The target is mycothiol acetyltransferase from Thermaceae.

Target sequence: MERLYAFPQEANRPLREVLEAAGYDLLHTTYFFVKNPKGLDYPPPKGVRIKKGFPGAGVYRELYRESEEGWALRLKWTDEELEEHFAEPHVHLLVAYQGEEPVGMAEVEVEGNEASVAYIGVVPKARGQGIGRALLAEAARLAEKKGAGLLRVRAHDHETGALELYRNLGFSLEEAVATYAKELRARR

Starting minibinder: MSFSEEEREEMKELRKKLGMNIEIPDEDPDPEEEARLMKKTKDKSDVEALRRFIEIVDAYEERN

Folding the sequences together gives this model.
């Protein structure tokens, strides 16, 4: 059964009411935050190093599968699509390694004055050690090095750890978007 | 079965008018949907355009 998505602004009640009446269900709210990237200096925990570079589609896909929390859109991408994406000059991937094992990553896109963390995740067994904070700090350093004055991040409403991290690091809420889905019926 | 060319074009125009990220069925998959969420959206509160968009989706469901 096929699903359709819609992403109204959270505050847009008229559009949200139309979607709901039409059989779209609210899945979650996504919060977008912004900050000047300067001054985030949180080194990786002992035994962890962060390297910039796409590690190949297989490693990327396994990291993504293990670290994402319910929004698995990149699992539909082919190896070629992943390779083309990470070959773009504005797209950068940071990978955290514990020993030789990749345990987390952050995708940073930088265009002009704006940088965005398109993805950040740490595999469950490596969580709680400050790796996510270190990845975000490295993303901020990359953004600053590339000349961006704004760094954006996002989290779903159920990702309370990420929301706390962003607020504690001084990010300010910029926007909230509601995610709706509708299931298309099977053929009659 | 897919949307007709006319339906697809109308849905694209309605989406532009809305300024909202909303998925058109049977469109080439956009594997960068998470990246689209990082772009700002500026929905224009055009409920009539959204109702028309949904009418087209409903008609698609009825014939499939």
């Amino acid at each position: 059964m096929e699903r359709l998505y819609a992403f109204p602004q959270e505050a847009n009640r008229p559009l949200r009411e139309v979607l709901e009446a039409a059989g779209y269900d609210l899945l979650h709210t996504t919060y977008f935050f912004v900050k000047n990237p300067k001054g985030l200096d949180y080194p990786p925990p002992k035994g962890v190093r962060i390297k910039k570079g796409f590690p190949g589609a297989g490693v990327y896909r396994e990291l993504y599968r293990e670290s994402e929390e319910g929004w698995a859109l990149r699992l539909k991408w082919t190896d070629e699509e992943l390779e083309e994406h990470f070959a773009e000059p504005h797209v950068h991937l940071l990978v955290a390694y514990q020993g030789e094992e990749p345990v987390g990553m952050a995708e940073v896109e930088v265009e002009g004055n704006e940088a965005s963390v398109a993805y950040i995740g740490v595999v469950p067994k490596a969580r709680g050690q400050g790796i996510g904070r270190a990845l975000l700090a490295e993303a901020a350093r990359l953004a600053e090095k590339k000349g961006a004055g704004l760094l954006r991040v996002r989290a779903h409403d159920h990702e309370t750890g990420a929301l706390e991290l962003y607020r504690n690091l001084g990010f300010s809420l910029e926007e909230a978007v509601a995610t709706y889905a509708k299931e298309l019926r099977a053929r009659r | 079965m897919s949307f007709s060319e006319e339906e697809r074009e109308e849905m694209k125009e309605l989406r532009k008018k809305l300024g909202m990220n909303i998925e058109i069925p049977d469109e080439d998959p956009d594997p960068e949907e998470e990246a689209r969420l990082m772009k700002k959206t500026k929905d224009k509160s055009d409920v009539e355009a959204l109702r028309r968009f949904i009418e087209i989706v409903d008609a698609y469901e009825e014939r499939n």

Nothing here is measured in a lab: every structure and outcome is a computer prediction.

## Met20 to Pro

Q: How does mutating the binder's Met20 to Pro change predicted binding?

A: It erodes predicted binding. This loop methionine rests against the target's Phe7 and Pro8, while proline makes no lasting contact, probably for lack of reach. Met20 stays.

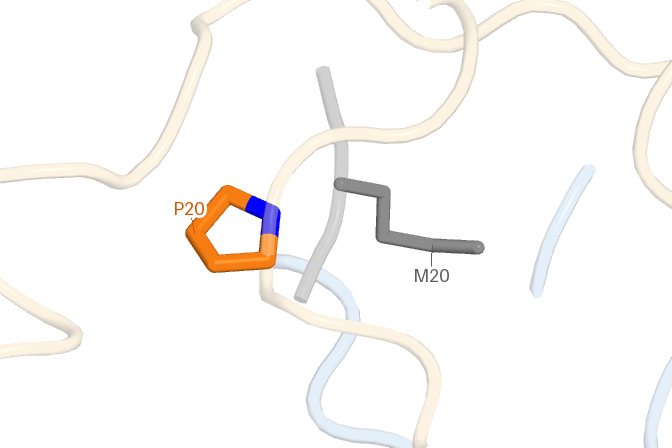
Met20 to Pro, with the old binder overlaid on the new pose: old side chains are gray, new ones orange and target residues blue, though none is close enough to appear here. Throughout, dashed lines are the polar contacts of just the one model drawn; a bond that most other predictions lack is treated as absent in the text.

## Met38 to Ile

Q: Is the binder predicted to bind better with Met38 to Ile?

A: Yes, better. From the binder's second helix, methionine touches the target's Phe32, Ser116, Val153 and Arg154. The pose shifts, and isoleucine sits against Phe7, Phe32 and Val177, a wholly nonpolar patch that likely suits it well. Ile38 joins the baseline.

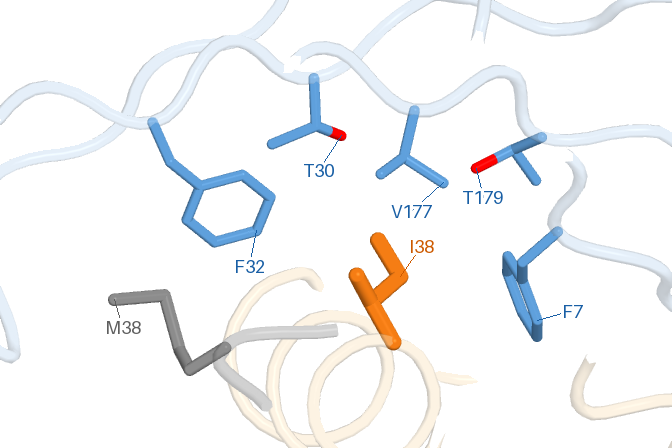
Met38 to Ile by the target's Phe7, Phe32 and Val177, with the old binder overlaid on the new pose.

## Phe53 to Tyr

Q: What does Phe53 to Tyr do to computed affinity?

A: Computed affinity decreases sharply. Either ring, in the binder's third helix, only grazes the target's Leu4. The added hydroxyl may disturb nearby packing, since binder Ile22 loses Leu4 and binder Ile54 loses the target's Tyr24. Phe53 stays.

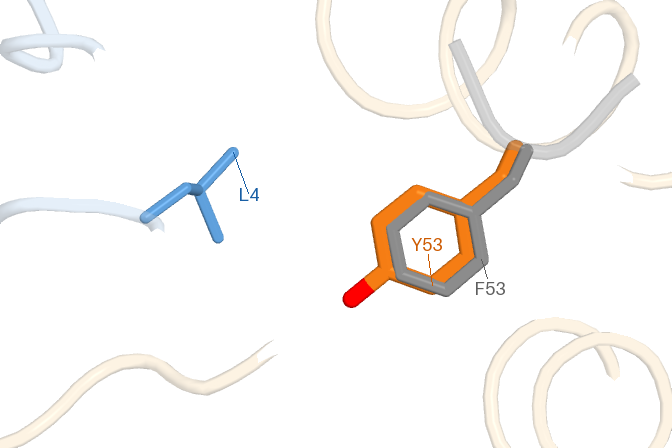
Phe53 to Tyr beside the target's Leu4.

## Ser45 to Thr

Q: Does Ser45 to Thr sacrifice predicted binding strength?

A: Yes, a great deal of it. This binder loop serine hydrogen-bonds to the target's Asn12. Threonine also has a hydroxyl, but its extra methyl may not fit. That is only a guess, because the variant has no reliable modelled pose. Ser45 stays.

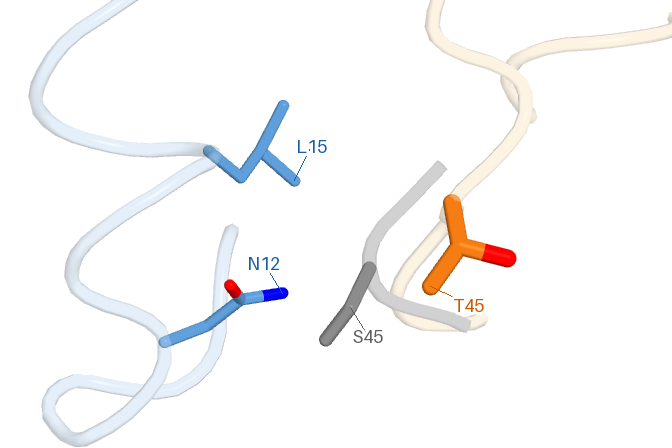
Ser45 to Thr near the target's Asn12 and Leu15.

## Thr41 to Met

Q: How does Thr41 to Met change modelled binding?

A: It severely erodes modelled binding. Threonine, in a binder loop, just brushes the target's Phe7. Methionine packs against that ring, but the binder's Met20 and Asn21 lose their hold on it, so the newcomer seems to displace more useful contacts. Thr41 stays.

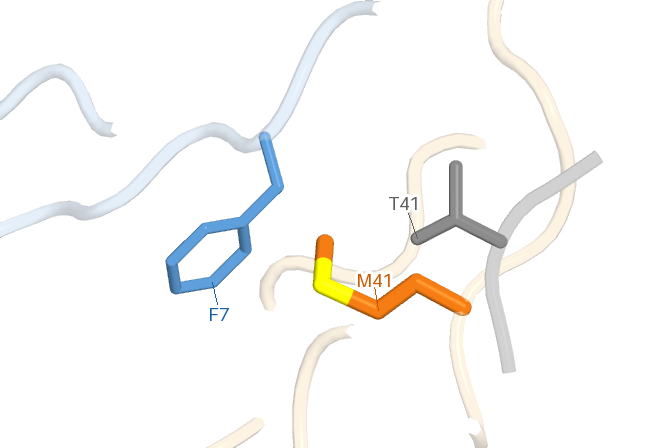
Thr41 to Met beside the target's Phe7.

## Ile24 to Leu

Q: Is binding expected to be better with Ile24 to Leu?

A: No, worse. The binder's loop isoleucine nestles against the target's Glu2, Leu4 and Leu184, whereas leucine only skims Leu4. The two are the same size, so the position of the branch probably matters. The baseline keeps Ile24.

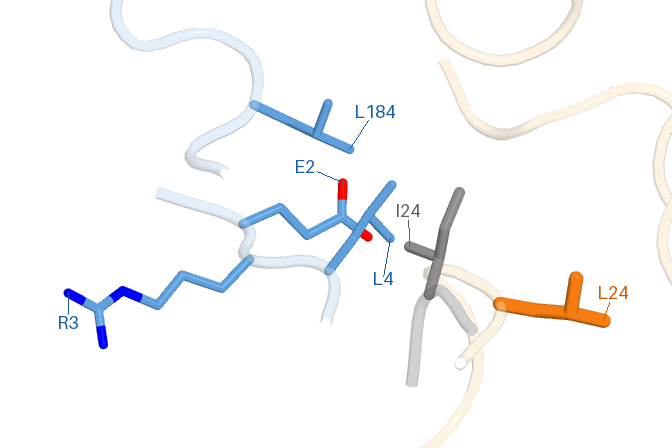
Ile24 to Leu among the target's Glu2, Leu4 and Leu184.

## Val57 to Glu

Q: What effect does Val57 to Glu have on predicted affinity?

A: Predicted affinity decreases. Valine, in the binder's third helix, touches the target's Leu4. Glutamate keeps that contact, reaches Leu184, hydrogen-bonds to Tyr24 and forms a salt bridge with Lys182. However, the binder's Ile22, Ile24 and Ile54 each lose a contact, suggesting that a charge unsettles this hydrophobic cluster. Val57 stays.

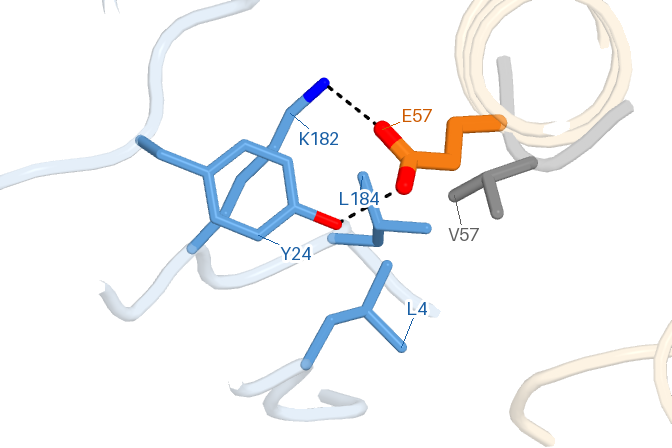
Val57 to Glu with the target's Leu4, Tyr24, Lys182 and Leu184.

## Asp43 to His

Q: Does Asp43 to His sacrifice modelled binding strength?

A: Yes, heavily. The binder's loop aspartate hydrogen-bonds to the target's Asn12 and the backbone of Gln9. Histidine holds neither, and the binder's Met20 and Asn21 also let go of the target's Phe7. A compact carboxylate appears to anchor this region where a bulkier ring cannot. Asp43 stays.

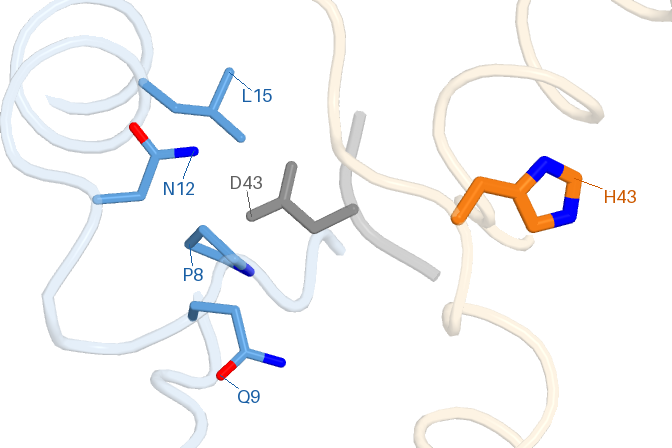
Asp43 to His near the target's Pro8, Gln9 and Asn12.

## Ile22 to Phe

Q: How does Ile22 to Phe change computed binding?

A: It greatly erodes computed binding. The binder's loop isoleucine lies against Leu4 and Ala6 on a target strand. Phenylalanine keeps Ala6 but trades Leu4 for Leu19, and binder Ile54 loses the target's Tyr24. The ring is probably too big. Ile22 stays.

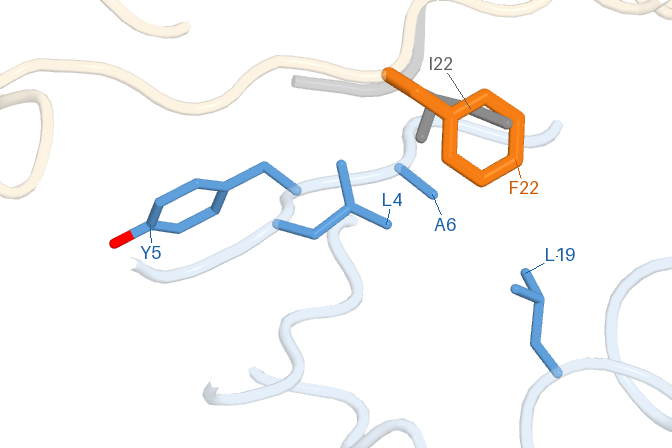
Ile22 to Phe among the target's Leu4, Ala6 and Leu19.

## Leu50 to Ala

Q: Is the binder predicted to bind better with Leu50 to Ala?

A: No, far worse. Leucine reaches from the binder's third helix to Leu15, Val18 and Leu19 on a target helix. Alanine hardly reaches even Leu15, which likely leaves that greasy surface poorly covered. The baseline keeps Leu50.

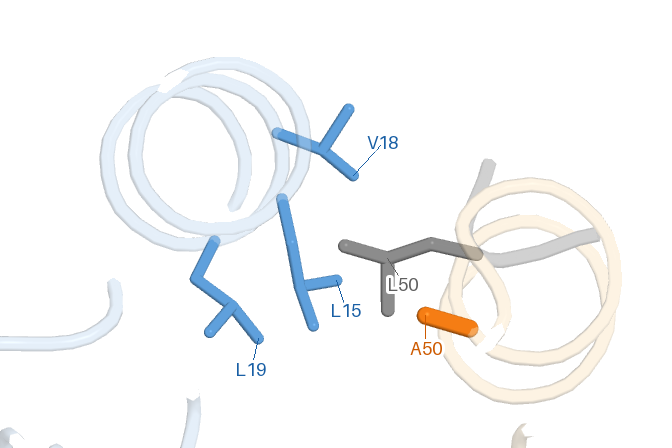
Leu50 to Ala facing the target's Leu15, Val18 and Leu19.

## Glu23 to Ser

Q: What does Glu23 to Ser do to expected affinity?

A: It has no discernible effect on expected affinity. Both residues pair backbone to backbone with the target's Tyr5, which may be why this binder loop position tolerates the swap. Serine adds a hydrogen bond and packing with Tyr5, but binder Ile22 and Ile24 lose the target's Leu4. Glu23 stays.

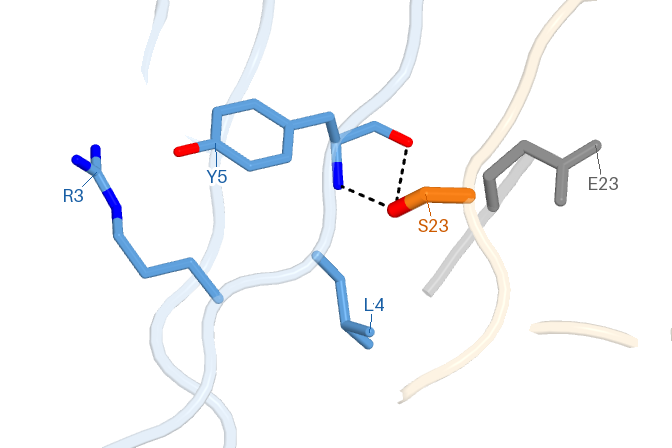
Glu23 to Ser alongside the target's Arg3, Leu4 and Tyr5.

## Pro31 to Leu

Q: Does Pro31 to Leu sacrifice predicted binding strength?

A: Yes, a large amount. Proline, early in the binder's second helix, sits against the target's Trp71 and His156. Leucine keeps His156 and gains Tyr119 and a backbone hydrogen bond to Arg154, but loses Trp71. Proline's rigidity and its fit against tryptophan may both count. Pro31 stays.

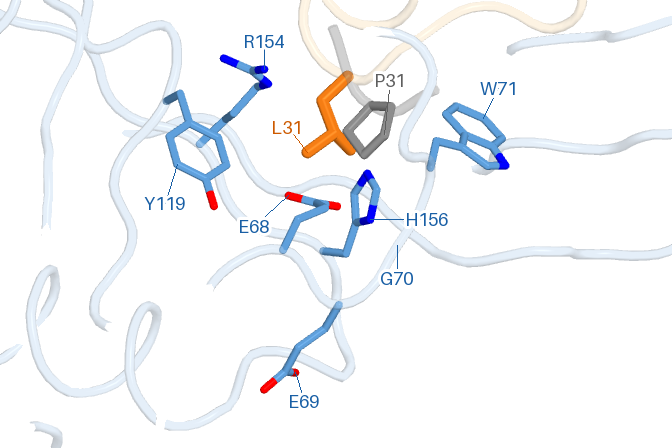
Pro31 to Leu near the target's Trp71, Tyr119, Arg154 and His156.

## Arg36 to Trp

Q: How does Arg36 to Trp change modelled binding?

A: It drastically erodes modelled binding. This arginine in the binder's second helix has no consistent target contact, and the tryptophan variant yields no trustworthy pose, so contacts cannot explain the drop. Arg36 stays.

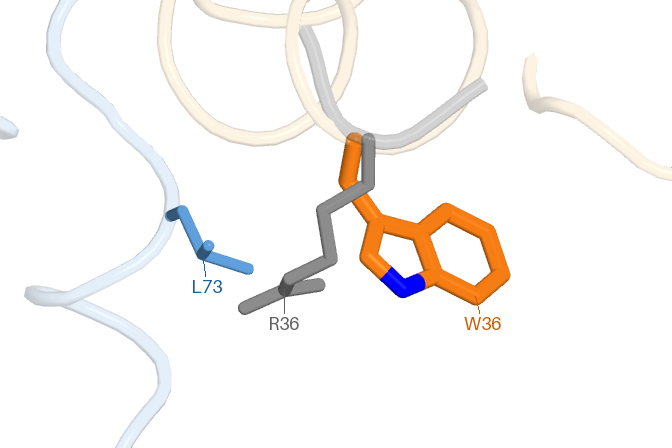
Arg36 to Trp near the target's Leu73.

## Glu61 to Leu

Q: Is binding expected to be better with Glu61 to Leu?

A: Yes, better. Glutamate, late in the binder's third helix, forms a salt bridge with the target's Lys182, touches Leu184 and hydrogen-bonds to the Arg185 backbone. Leucine gives up both polar bonds and packs against Leu184 and Arg185. A nonpolar partner for Leu184 seems to be worth more. Leu61 joins the baseline.

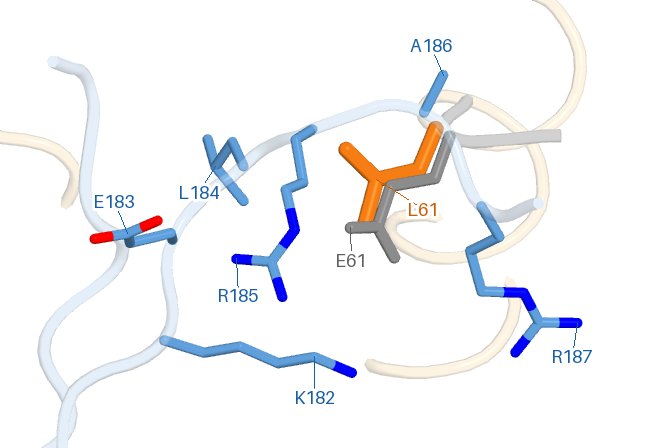
Glu61 to Leu beside the target's Lys182, Leu184 and Arg185.

## Lys39 to Asn

Q: What effect does Lys39 to Asn have on computed affinity?

A: Computed affinity decreases. Lysine, in the binder's second helix, has no stable target contact, and asparagine merely brushes the target's Glu175. The cost may be indirect: asparagine is a poorer helix former, and binder Glu32 loses its salt bridge with the target's Arg74. Lys39 stays.

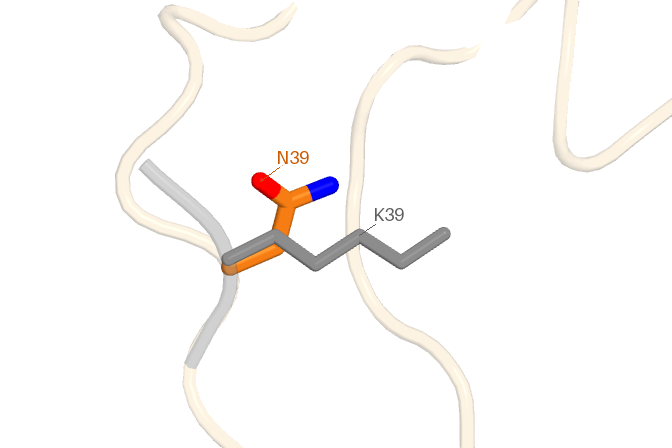
Lys39 to Asn, with no target residue close enough to show.

## Pro29 to Leu

Q: Does Pro29 to Leu sacrifice predicted binding strength?

A: Yes, some is lost. The binder's loop proline rests on the target's Tyr5, and leucine touches both Tyr5 and Phe7. Yet binder Glu27 loses its salt bridge with the target's Lys76, and binder Asp28 its hydrogen bond to Tyr5. Proline probably holds those neighbors in place. Pro29 stays.

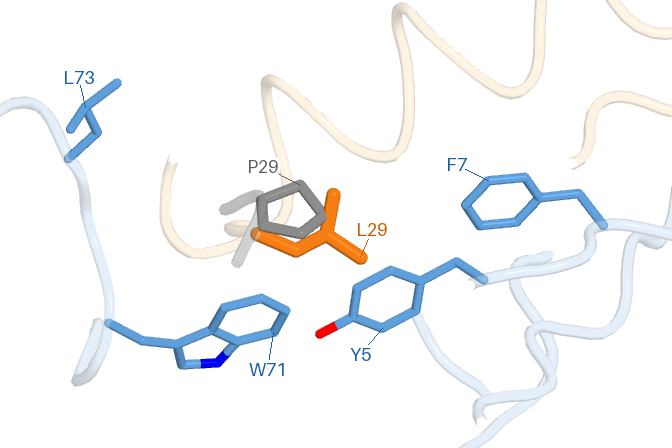
Pro29 to Leu by the target's Tyr5 and Phe7.

## Asn21 to Pro

Q: How does Asn21 to Pro change modelled binding?

A: It boosts modelled binding. The binder's loop asparagine makes a backbone hydrogen bond with the target's Phe7. Proline keeps it, as its carbonyl can still accept one, and also packs against Phe7. It may stiffen the loop in its bound shape too. Pro21 joins the baseline.

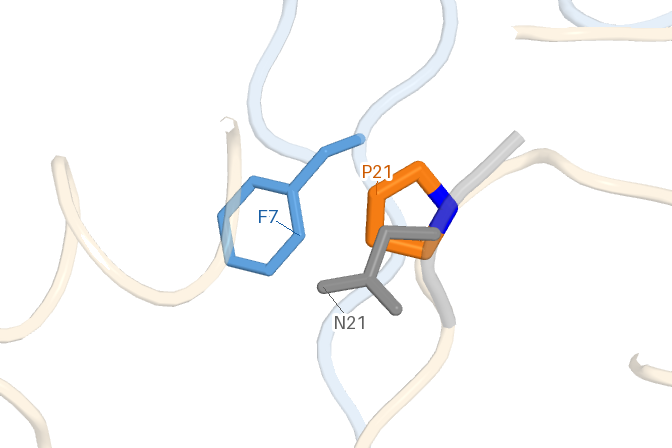
Asn21 to Pro against the target's Phe7.

## What this target wants

The best design carries Met38 to Ile, Glu61 to Leu and Asn21 to Pro. It is predicted to bind far better than the starting binder, with a confidently modelled interface.

Final sequence: MSFSEEEREEMKELRKKLGMPIEIPDEDPDPEEEARLIKKTKDKSDVEALRRFIEIVDAYLERN

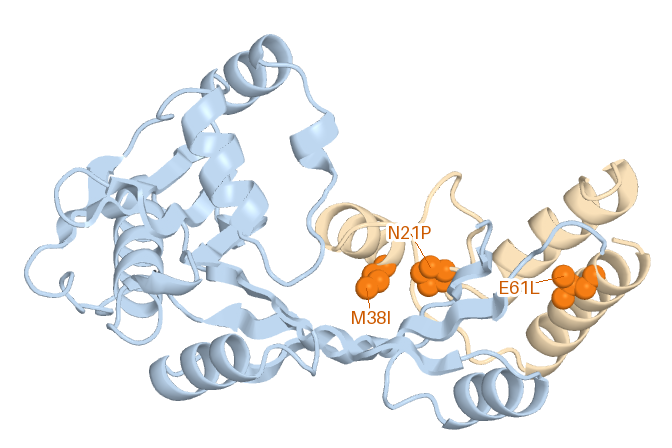
The final complex, with the target pale blue, the binder pale orange and the mutated side chains as orange spheres.

The predictions favor well-fitted nonpolar side chains. Around the target's Phe7, that means binder Met20, Pro21 and Ile38. Around the target's Leu4 and Leu184, it means binder Ile22, Ile24, Val57 and Leu61, with Phe53 alongside. Binder Leu50 covers the target's Leu15, Val18 and Leu19.

They also favor small polar anchors, binder Asp43 and Ser45, at the target's Asn12, and prolines at binder positions 29 and 31. Position 23 pairs through its backbone and accepts either glutamate or serine.

They disfavor extra bulk at binder positions 22, 41, 43 and 45, a small side chain at 50, and added polarity at 53 or 57. Arg36 and Lys39 are worth keeping despite making no steady target contact. Finally, a new contact is a poor bargain when it costs the neighbors theirs.